# A minibinder on the strand edge and helix of a Streptomyces epimerase

The starting design was a 79-residue minibinder, modeled against a putative UDP-glucose 4-epimerase from Streptomyces.

Target sequence: MLKQATADGLVRAVSLRLPTLYGLAPRPGGERGVVAAMTRRALAGQPLTLWNDGTVRRDLLHVRDAAAAFAAALDHADALAGRHWPVGTGEGVALAELFTLIAWTVAEHTGEPSVPVRTEPPPDGAVGADQESVRVDPSAFHGRTGWRHAIRPRPGVRRTVAALVTREEHTSSLP

Starting binder: QKDAYLTLEPYDDEDGELLAVFYLDLVEDEDDDDFSDPQVVIVAVVKDPDYIRVIFEELASLLRSQGFKVKIFEVESSS

Backbone model:
């Protein structure tokens, strides 16, 4: 549909395929996705559960970098129109590493013991795509726009988790 | 004064991936503060639908930092 509309000259349409996103929402508690969910579990003292052995990799793109990619696409719409563009960091982070980083970051900021990271068989309804690694190659988008992610995944996750912990502590302890 | 008109129209696709359609009109002159046709349409395929609005707000903030007066519109998804 989008390729057809662009080919007909009806609109300059750019398709971006985004990877796993993370970051703070404007309103506290509006964050979804794996980083926020695992942070909340760790704050509740609950184990972080992995399906399979945790070797599945995800490209983790901070929402600020995603917004900058949209801005770059707007600036370069003529060069991008009518095609699909993968957007991401180009680096995969294993889920076991991600969950460990989240658990350690929460523990560092709360002073509580780090929650365990556990591997369990997937539930019967598990979606096959959730069990597959994601490979993102942003080089074509970079070549057309000059856009690169500015926030490296591991430091970005650490800062996001720390900020989520701070928000939860302030929300819970304020009168 | 530079104006940016941002409109978000989310869609659910058949496979559970969210399509978000961003319409952008950049206006550098107040005489053209209403466009009937957007200059650019971005379609995003995302696995985390709740982050579409976060991206939208971050984009608005980024455009404001570049000197745009950002006007925001959101079309409710029909399903």
């Amino acid at each position: 549909m989008l390729k057809q509309a662009t080919a007909d000259g009806l609109v300059r349409a750019v398709s971006l395929r985004l990877p796993t996103l993370y970051g703070l929402a404007p309103r506290p508690g509006g964050e979804r996705g794996v980083v926020a969910a695992m942070t909340r579990r760790a704050l509740a003292g609950q184990p972080l559960t992995l399906w399979n052995d945790g070797t599945v990799r995800r490209d983790l793109l901070h929402v600020r970098d995603a917004a900058a990619a949209f801005a770059a696409a707007l600036d370069h719409a003529d060069a991008l129109a009518g095609r699909h563009w993968p957007v991401g960091t180009g680096e995969g982070v294993a889920l076991a590493e991600l969950f460990t980083l989240i658990a350690w970051t929460v523990a560092e900021h709360t002073g509580e013991p780090s929650v365990p990271v556990r591997t369990e068989p997937p539930p019967d309804g598990a979606v096959g795509a959730d069990q597959e690694s994601v490979r993102v190659d942003p080089s074509a988008f970079h070549g057309r726009t000059g856009w690169r992610h500015a926030i490296r995944p591991r430091p970005g996750v650490r800062r996001t988790v720390a900020a989520l912990v701070t928000r939860e502590e302030h929300t819970s302890s304020l009168p | 004064q530079k104006d940016a008109y941002l409109t978000l129209e989310p869609y659910d696709d058949e496979d559970g991936e969210l399509l978000a359609v961003f319409y952008l009109d950049l206006v550098e002159d107040e005489d053209d503060d209403d466009f009937s046709d957007p200059q650019v349409v971005i379609v995003a395929v995302v696995k985390d639908p709740d982050y579409i609005r976060v991206i939208f707000e971050e984009l608005a903030s980024l455009l404001r930092s570049q000197g745009f007066k950002v006007k925001i519109f959101e079309v409710e998804s029909s399903s």

The binder's third strand paired with a target strand, with binder Q39, V41, V43 and V45 making backbone hydrogen bonds along target R12 to L18. Binder F22, L24, V40, I42 and A44 covered a hydrophobic patch around F70 and L74 on a target helix. The binder's first helix lay against that same helix and the loop beyond target Y22, with salt bridges from binder D50 to target R32 and from binder E58 to target R64.

No experiments stand behind the structures or binding outcomes here; all are predictions. Each round mutated the baseline, the best binder up to that point.

## The paired strand and its neighbors

Round 1 combined I42->T and V45->I, and the predicted effect was weaker binding. Binder I42 had nestled among target L16, F70, A73 and L74, while V45 had supplied backbone hydrogen bonds. A polar threonine plausibly suited that hydrophobic pocket poorly, but the variant could not be placed reliably, so its contacts were unknown.

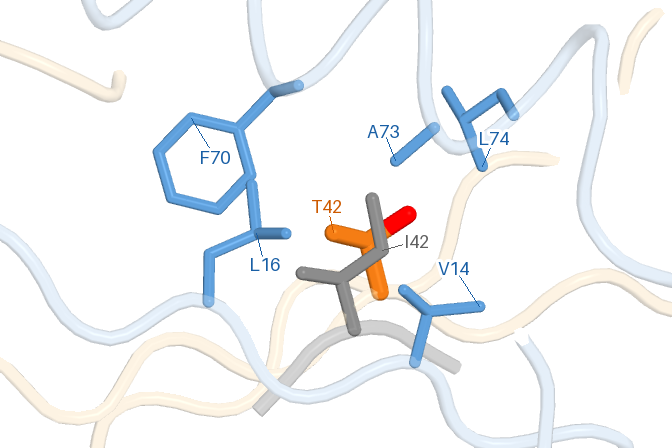
I42->T beside target V14, L16, F70, A73 and L74, with the old side chain gray, the new one orange and target residues blue. In every panel, a dashed line is a polar contact in that particular model; the text follows the consensus of the predictions, so the two can differ.

In round 2, V40->Y, V43->F and A44->V likely disfavored complex formation. The tyrosine added a contact with target R12, the phenylalanine reached target A13 and S15, and the valine still touched target F70. Binder L62, however, lost target A68. The contacts did not clearly explain the decline: larger side chains touched more without helping.

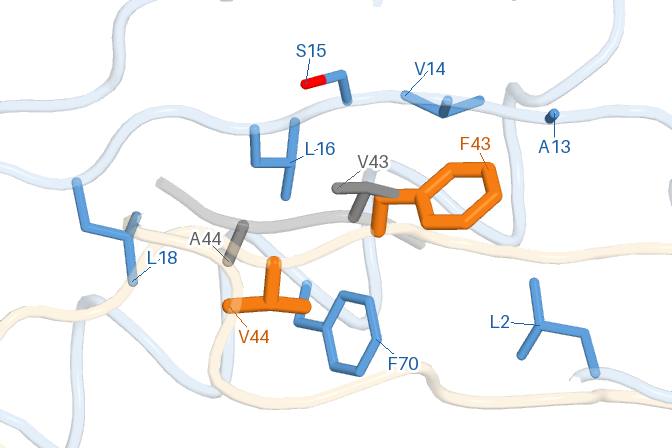
V43->F and A44->V with target L2, A13 to L16, L18 and F70.

Round 3 introduced V40->E and V45->T, and modeling suggested a large loss of affinity. No dependable pose emerged. Binder V40 had rested on target L74 and A77, where a carboxylate would probably be costly to bury, though the threonine in the paired strand may also have contributed.

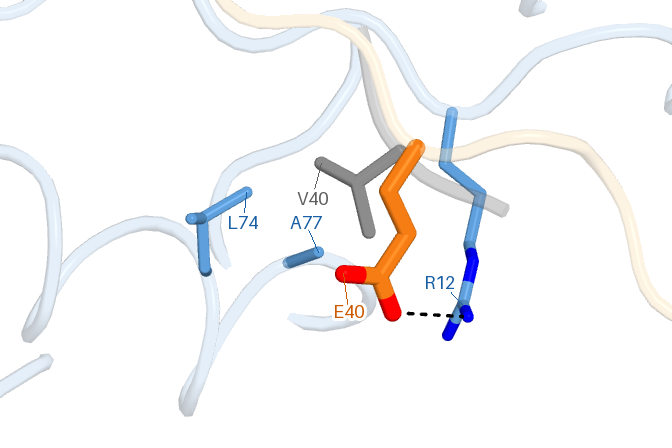
V40->E with target R12, L74 and A77.

Round 4 paired A44->Y with V54->W, and the expected effect was much weaker binding. Binder A44 had sat against target F70, and binder V54 against target A25, P26 and V63. The variant's placement was uncertain, but large rings in either snug site could have held the proteins apart.

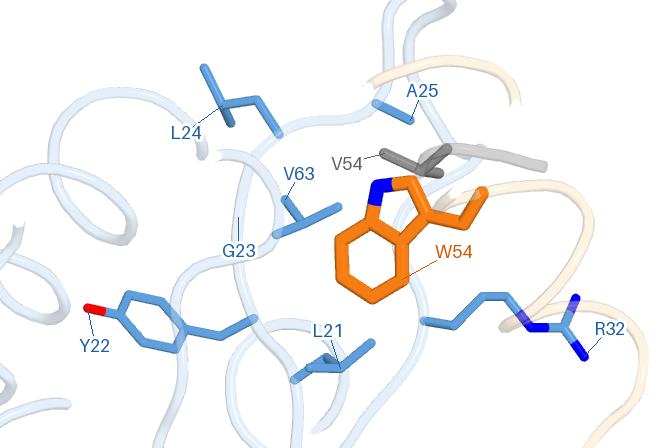
V54->W with target L21 to A25, R32 and V63.

In round 5, V45->H and L59->A likely left complex formation about the same, and neither was kept. The histidine held the backbone bond to target L16, lost the one to L18 and leaned on R17. The alanine only grazed target A67 and F70, where leucine had packed on F70 and A71. Fresh contacts from binder I55, E58 and L62 to the target helix may have compensated.

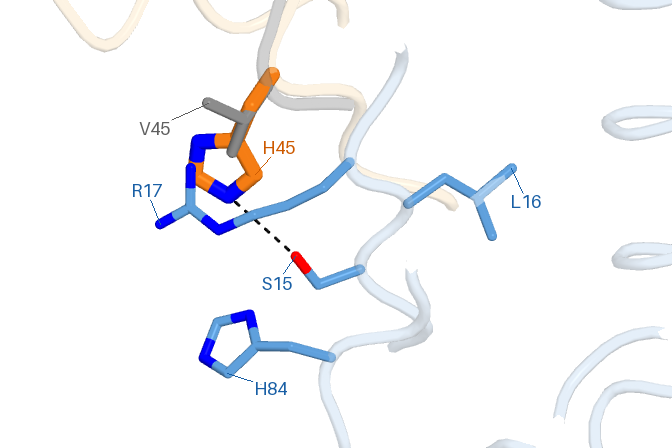
V45->H with target S15, L16, R17 and H84.

Round 6 brought A44->L and E57->A, and modeling suggested that the binder lost much of its affinity. Alanine shortened a side chain that had touched target P26, while leucine added bulk facing target F70. Without a trustworthy pose, crowding at binder position 44 remained an inference, though one consistent with rounds 2 and 4.

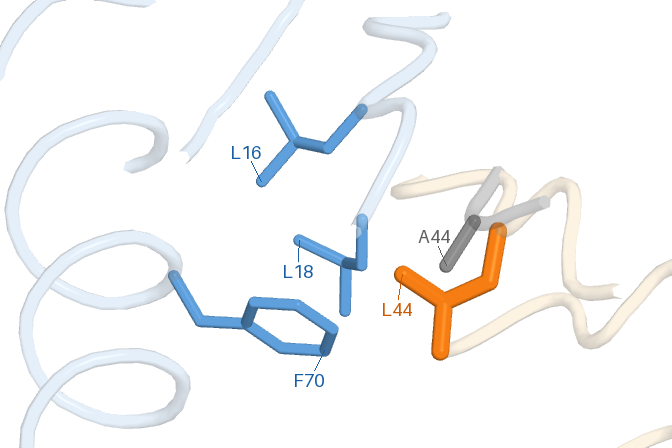
A44->L with target L16, L18 and F70.

Round 7 combined V45->R, E58->R and L62->F, and the predicted effect was much weaker binding. The model settled on no convincing arrangement. Arginine at binder position 58 replaced the salt-bridge partner of target R64 with a like charge, and arginine at 45 may have approached target R17. Repulsion was plausible, as was a poor fit for phenylalanine where leucine had touched target A68.

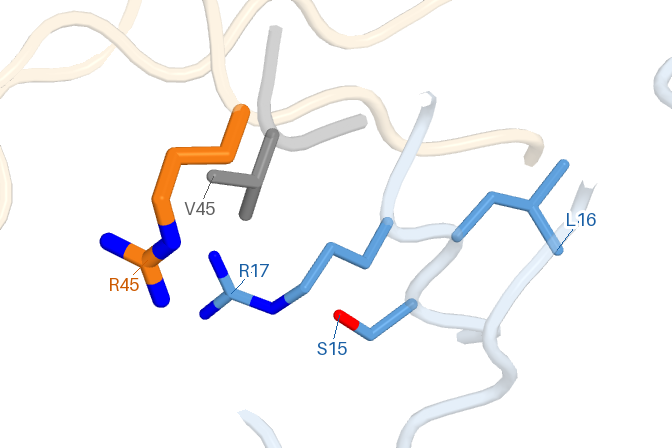
V45->R, laid onto the earlier design's pose, with target S15, L16 and R17.

## The binder helix and the target loop

In round 8, D50->K and Y51->Q likely disfavored complex formation. The lysine still touched target R32, but the salt bridge was gone. The glutamine hydrogen-bonded to the backbone of target L21 and R32, yet gave up the tyrosine's packing on target Y22 and V63. Lost charge pairing or lost hydrophobic cover could each have been responsible.

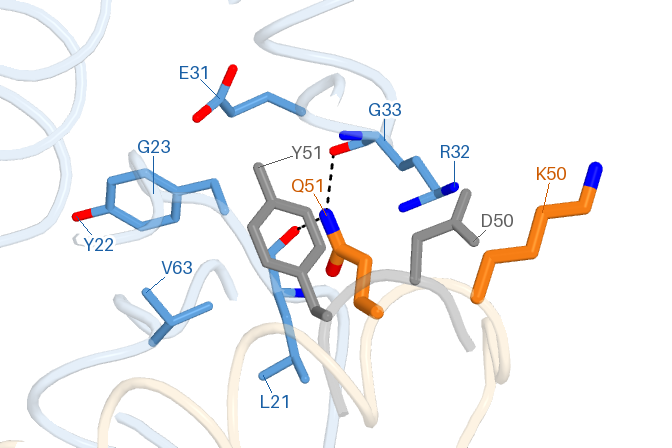
Y51->Q and D50->K with target L21 to G23, E31 to G33 and V63.

Round 9 introduced Y51->L and V54->A, and modeling suggested that the binder gained affinity. The leucine kept the packing on target L21, Y22 and V63, while giving up the tyrosine's hydrogen bonds to the backbone of target G23 and R32. The alanine touched only target V63. Binder I55 also gained target V63, and binder E58 packed on target R64, so the smaller pair perhaps let the helix settle closer. Both mutations entered the baseline.

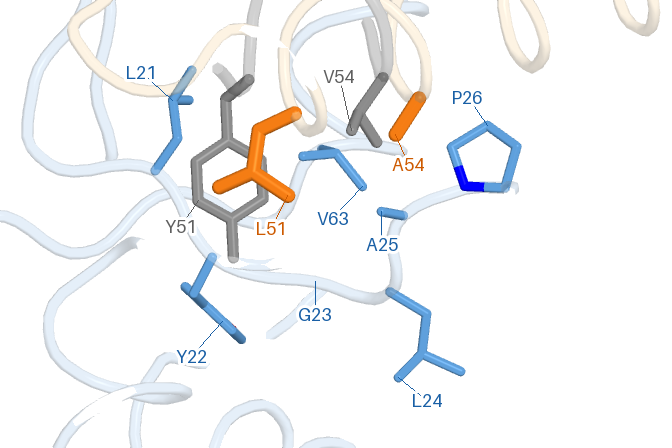
Y51->L and V54->A with target L21 to P26 and V63.

## The face of the target helix

Round 10 combined F22->L, L24->V and E58->H, and the predicted effect was stronger binding. The two smaller hydrophobic residues kept their partners, target F70 and L74 respectively. The histidine gave up the salt bridge to target R64 but packed on both V63 and R64. That bridge was evidently dispensable in this combination, although no single mutation could take the credit. All three were carried forward.

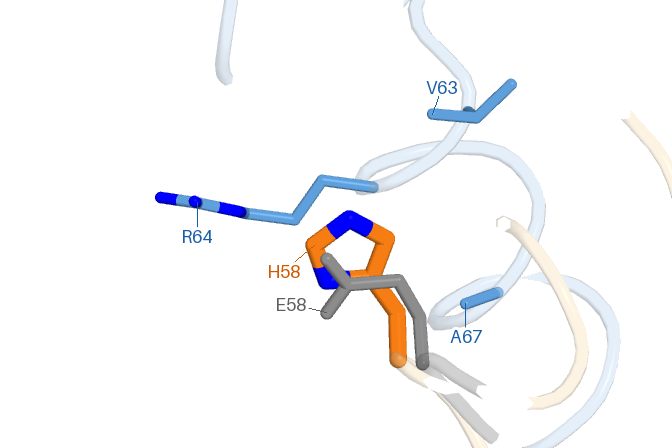
E58->H with target V63, R64 and A67.

## The strands and the adjoining helix contacts

In round 11, the binder mutations L18->P and V41->E likely favored complex formation. Position 18 had no lasting target contact before or after, and the glutamate kept the valine's backbone bonds to target R12 and V14. Elsewhere, binder L59 gained target A67 and binder L62 gained target A71. Attraction between the glutamate and target R12 was conceivable, but no salt bridge appeared, and the mutated residues' contacts did not explain the gain. Both joined the baseline.

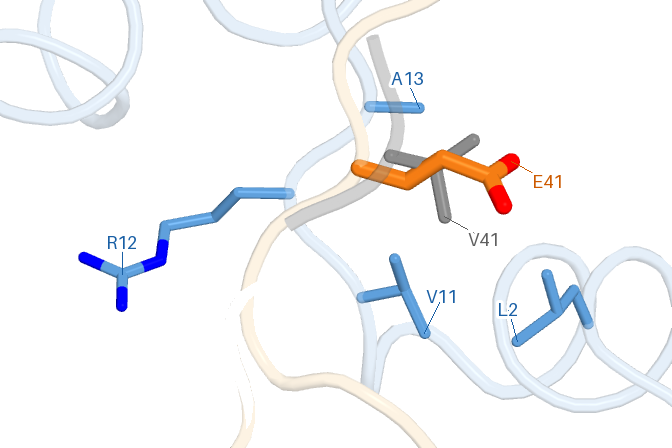
V41->E with target L2, V11, R12 and A13.

Round 12 introduced E28->K and L62->I, and modeling suggested that the binder roughly retained its affinity. The charge reversal lay in a binder loop with no steady target contact. Isoleucine kept the leucine's contact with target A71 and added A67, a conservative exchange on a hydrophobic surface. The baseline stayed as it was.

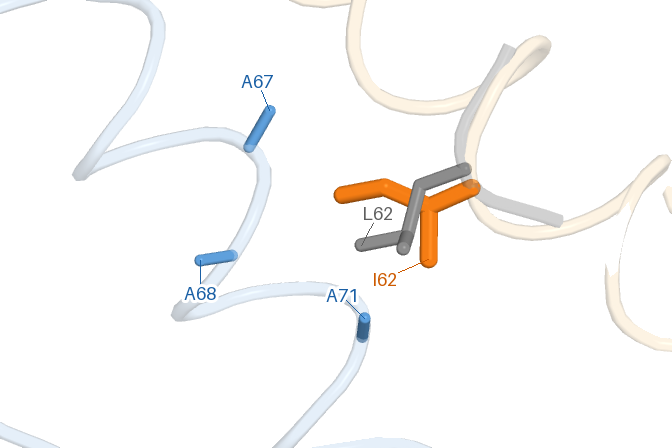
L62->I with target A67, A68 and A71.

Round 13 combined E17->Y, V43->I and A44->G, and the expected effect was weaker binding. Binder position 17 stayed clear of the target, and the isoleucine preserved the strand pairing. In this baseline, binder A44 packed on target L16, L18 and F70, whereas glycine hardly reached L16 and F70. Binder I55 also lost target F70. Removing the methyl group may have left a gap and loosened the strand.

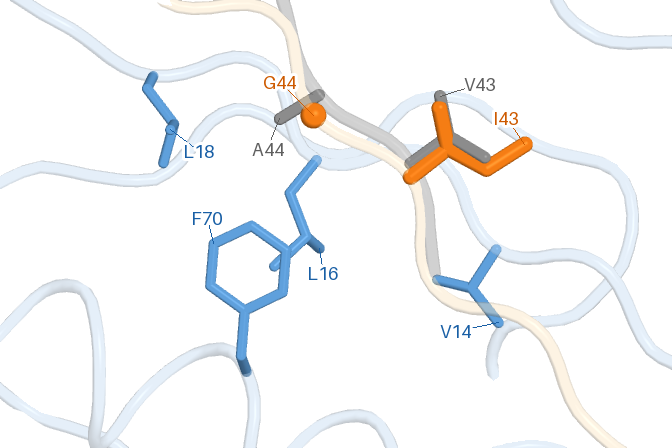
V43->I and A44->G with target V14, L16, L18 and F70.

In round 14, E41->V and D50->E likely disfavored complex formation. The restored valine packed on target V11, and the glutamate kept the aspartate's contact with target G30 while adding a salt bridge to target R27. However, binder L22 and V24 both lost target F70, and binder I42 lost target V14. The gains at the margins may not have repaid those central losses.

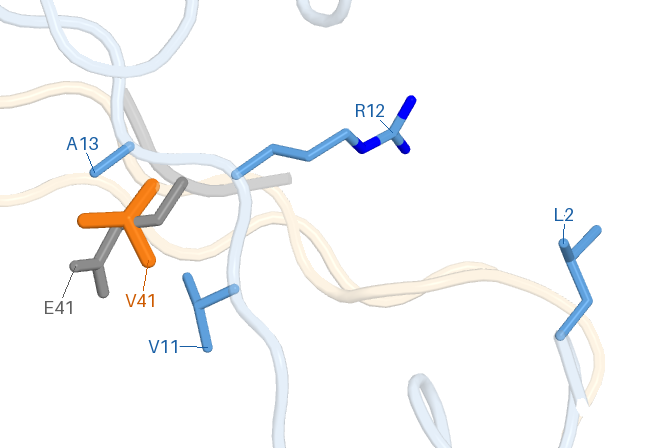
E41->V with target L2, V11, R12 and A13.

Round 15 brought E41->V, V43->S and H58->R, and modeling suggested a loss of affinity. Both strand positions kept their backbone bonds, although serine favors strands less than valine does. The arginine lost the histidine's contact with target V63 and put a positive charge near target R64, while binder I55 lost target F70. Repulsion fitted round 7 too, but the return of valine at binder position 41 was shared with round 14 and offered another explanation.

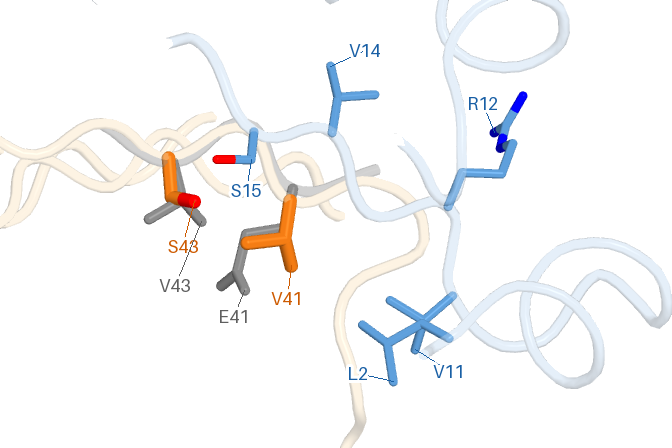
E41->V and V43->S with target L2, V11, R12, V14 and S15.

## The middle of the binder helix and the flanking loops

Round 16 paired Q1->M with I55->V, and the predicted effect was weaker binding. Neither residue at the binder's N-terminus made steady target contact. The valine touched the same target residues as isoleucine, V63, A66, A67 and F70, but presumably filled the space less well. Binder V46 lost target L21, binder L62 lost target A71, and binder D48 lost its hydrogen bond to the backbone of target R32.

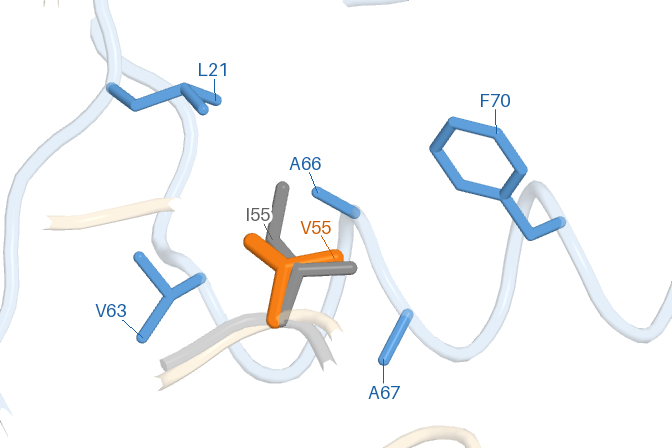
I55->V with target L21, V63, A66, A67 and F70.

In round 17, V46->I and I55->V likely disfavored complex formation strongly. The isoleucine at 46 touched target L18 as well as L21, and the valine at 55 again kept its partners. The binder's D48 hydrogen bond and its L62 contact with target A71 disappeared again. These repeated losses cast suspicion on shortening I55, though the contacts did not explain why the decline was larger.

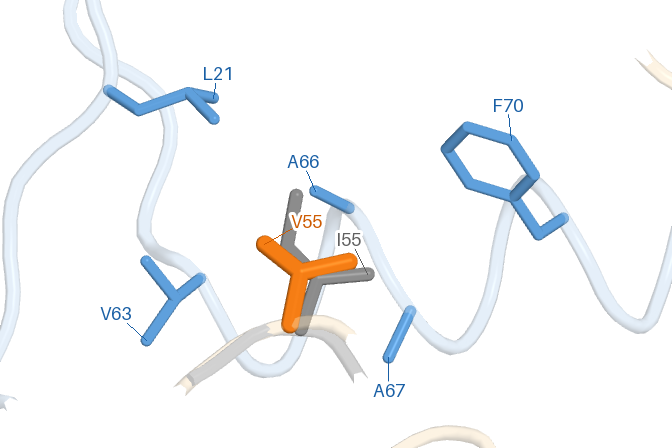
I55->V among target L21, V63, A66, A67 and F70.

Round 18 introduced E17->Y and P38->I, and modeling suggested that affinity stayed about the same. The tyrosine made no steady target contact, and the isoleucine, like the proline, only brushed target L10 and V11. This hinted that the tyrosine had not caused the decline in round 13. Neither mutation was kept.

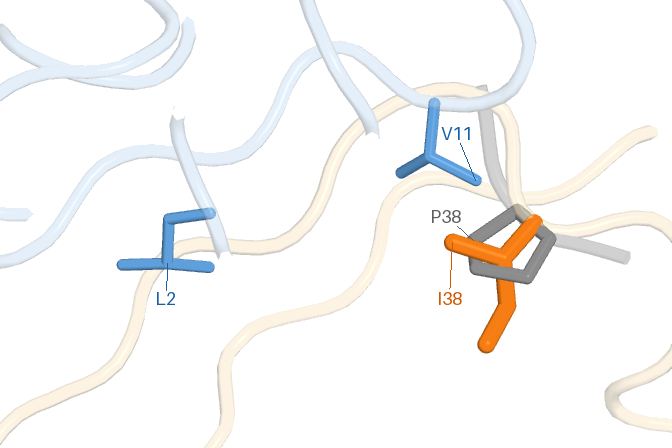
P38->I with target L2 and V11.

## The whole interface

The best design came from round 11 and carried L18->P, F22->L, L24->V, V41->E, Y51->L, V54->A and E58->H. Its interface was modeled with confidence, and it was predicted to bind far better than the starting design.

Final binder: QKDAYLTLEPYDDEDGEPLAVLYVDLVEDEDDDDFSDPQVEIVAVVKDPDLIRAIFEHLASLLRSQGFKVKIFEVESSS

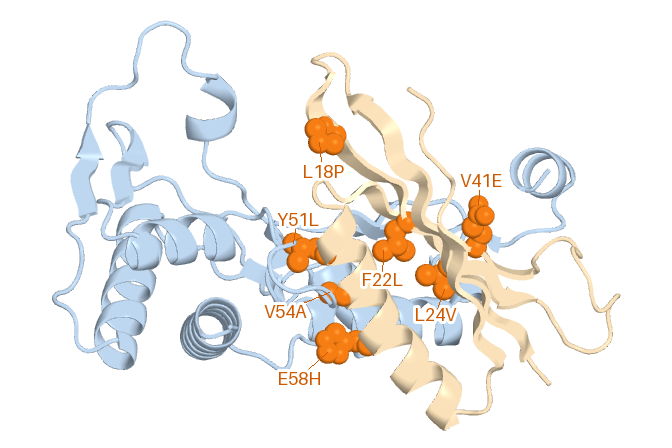
The whole final complex, with the target pale blue, the binder pale orange and side chains that differ from the start as orange spheres.

Because mutations came in groups, preferences at single positions remained inferences. The predictions favored a binder strand paired through Q39, E41 and V43 with the backbone of target R12, V14 and L16, beside a close hydrophobic fit around target F70 and L74. Binder V40, I42 and A44 supplied much of that fit, supported by L22 and V24. Alanine seemed the best size at 44, since every variant with a larger or smaller residue there fared worse.

On the binder helix, the predictions favored leucine at 51 against target L21, Y22 and V63, a small alanine at 54, a full-length isoleucine at 55 and histidine at 58 beside target R64. Binder L59 and L62 covered target A71 but appeared more tolerant of change. The features to avoid were polar side chains at binder positions 40 and 42, bulk at 44 and 54, a shorter residue at 55, and positive charges facing target R32 or R64.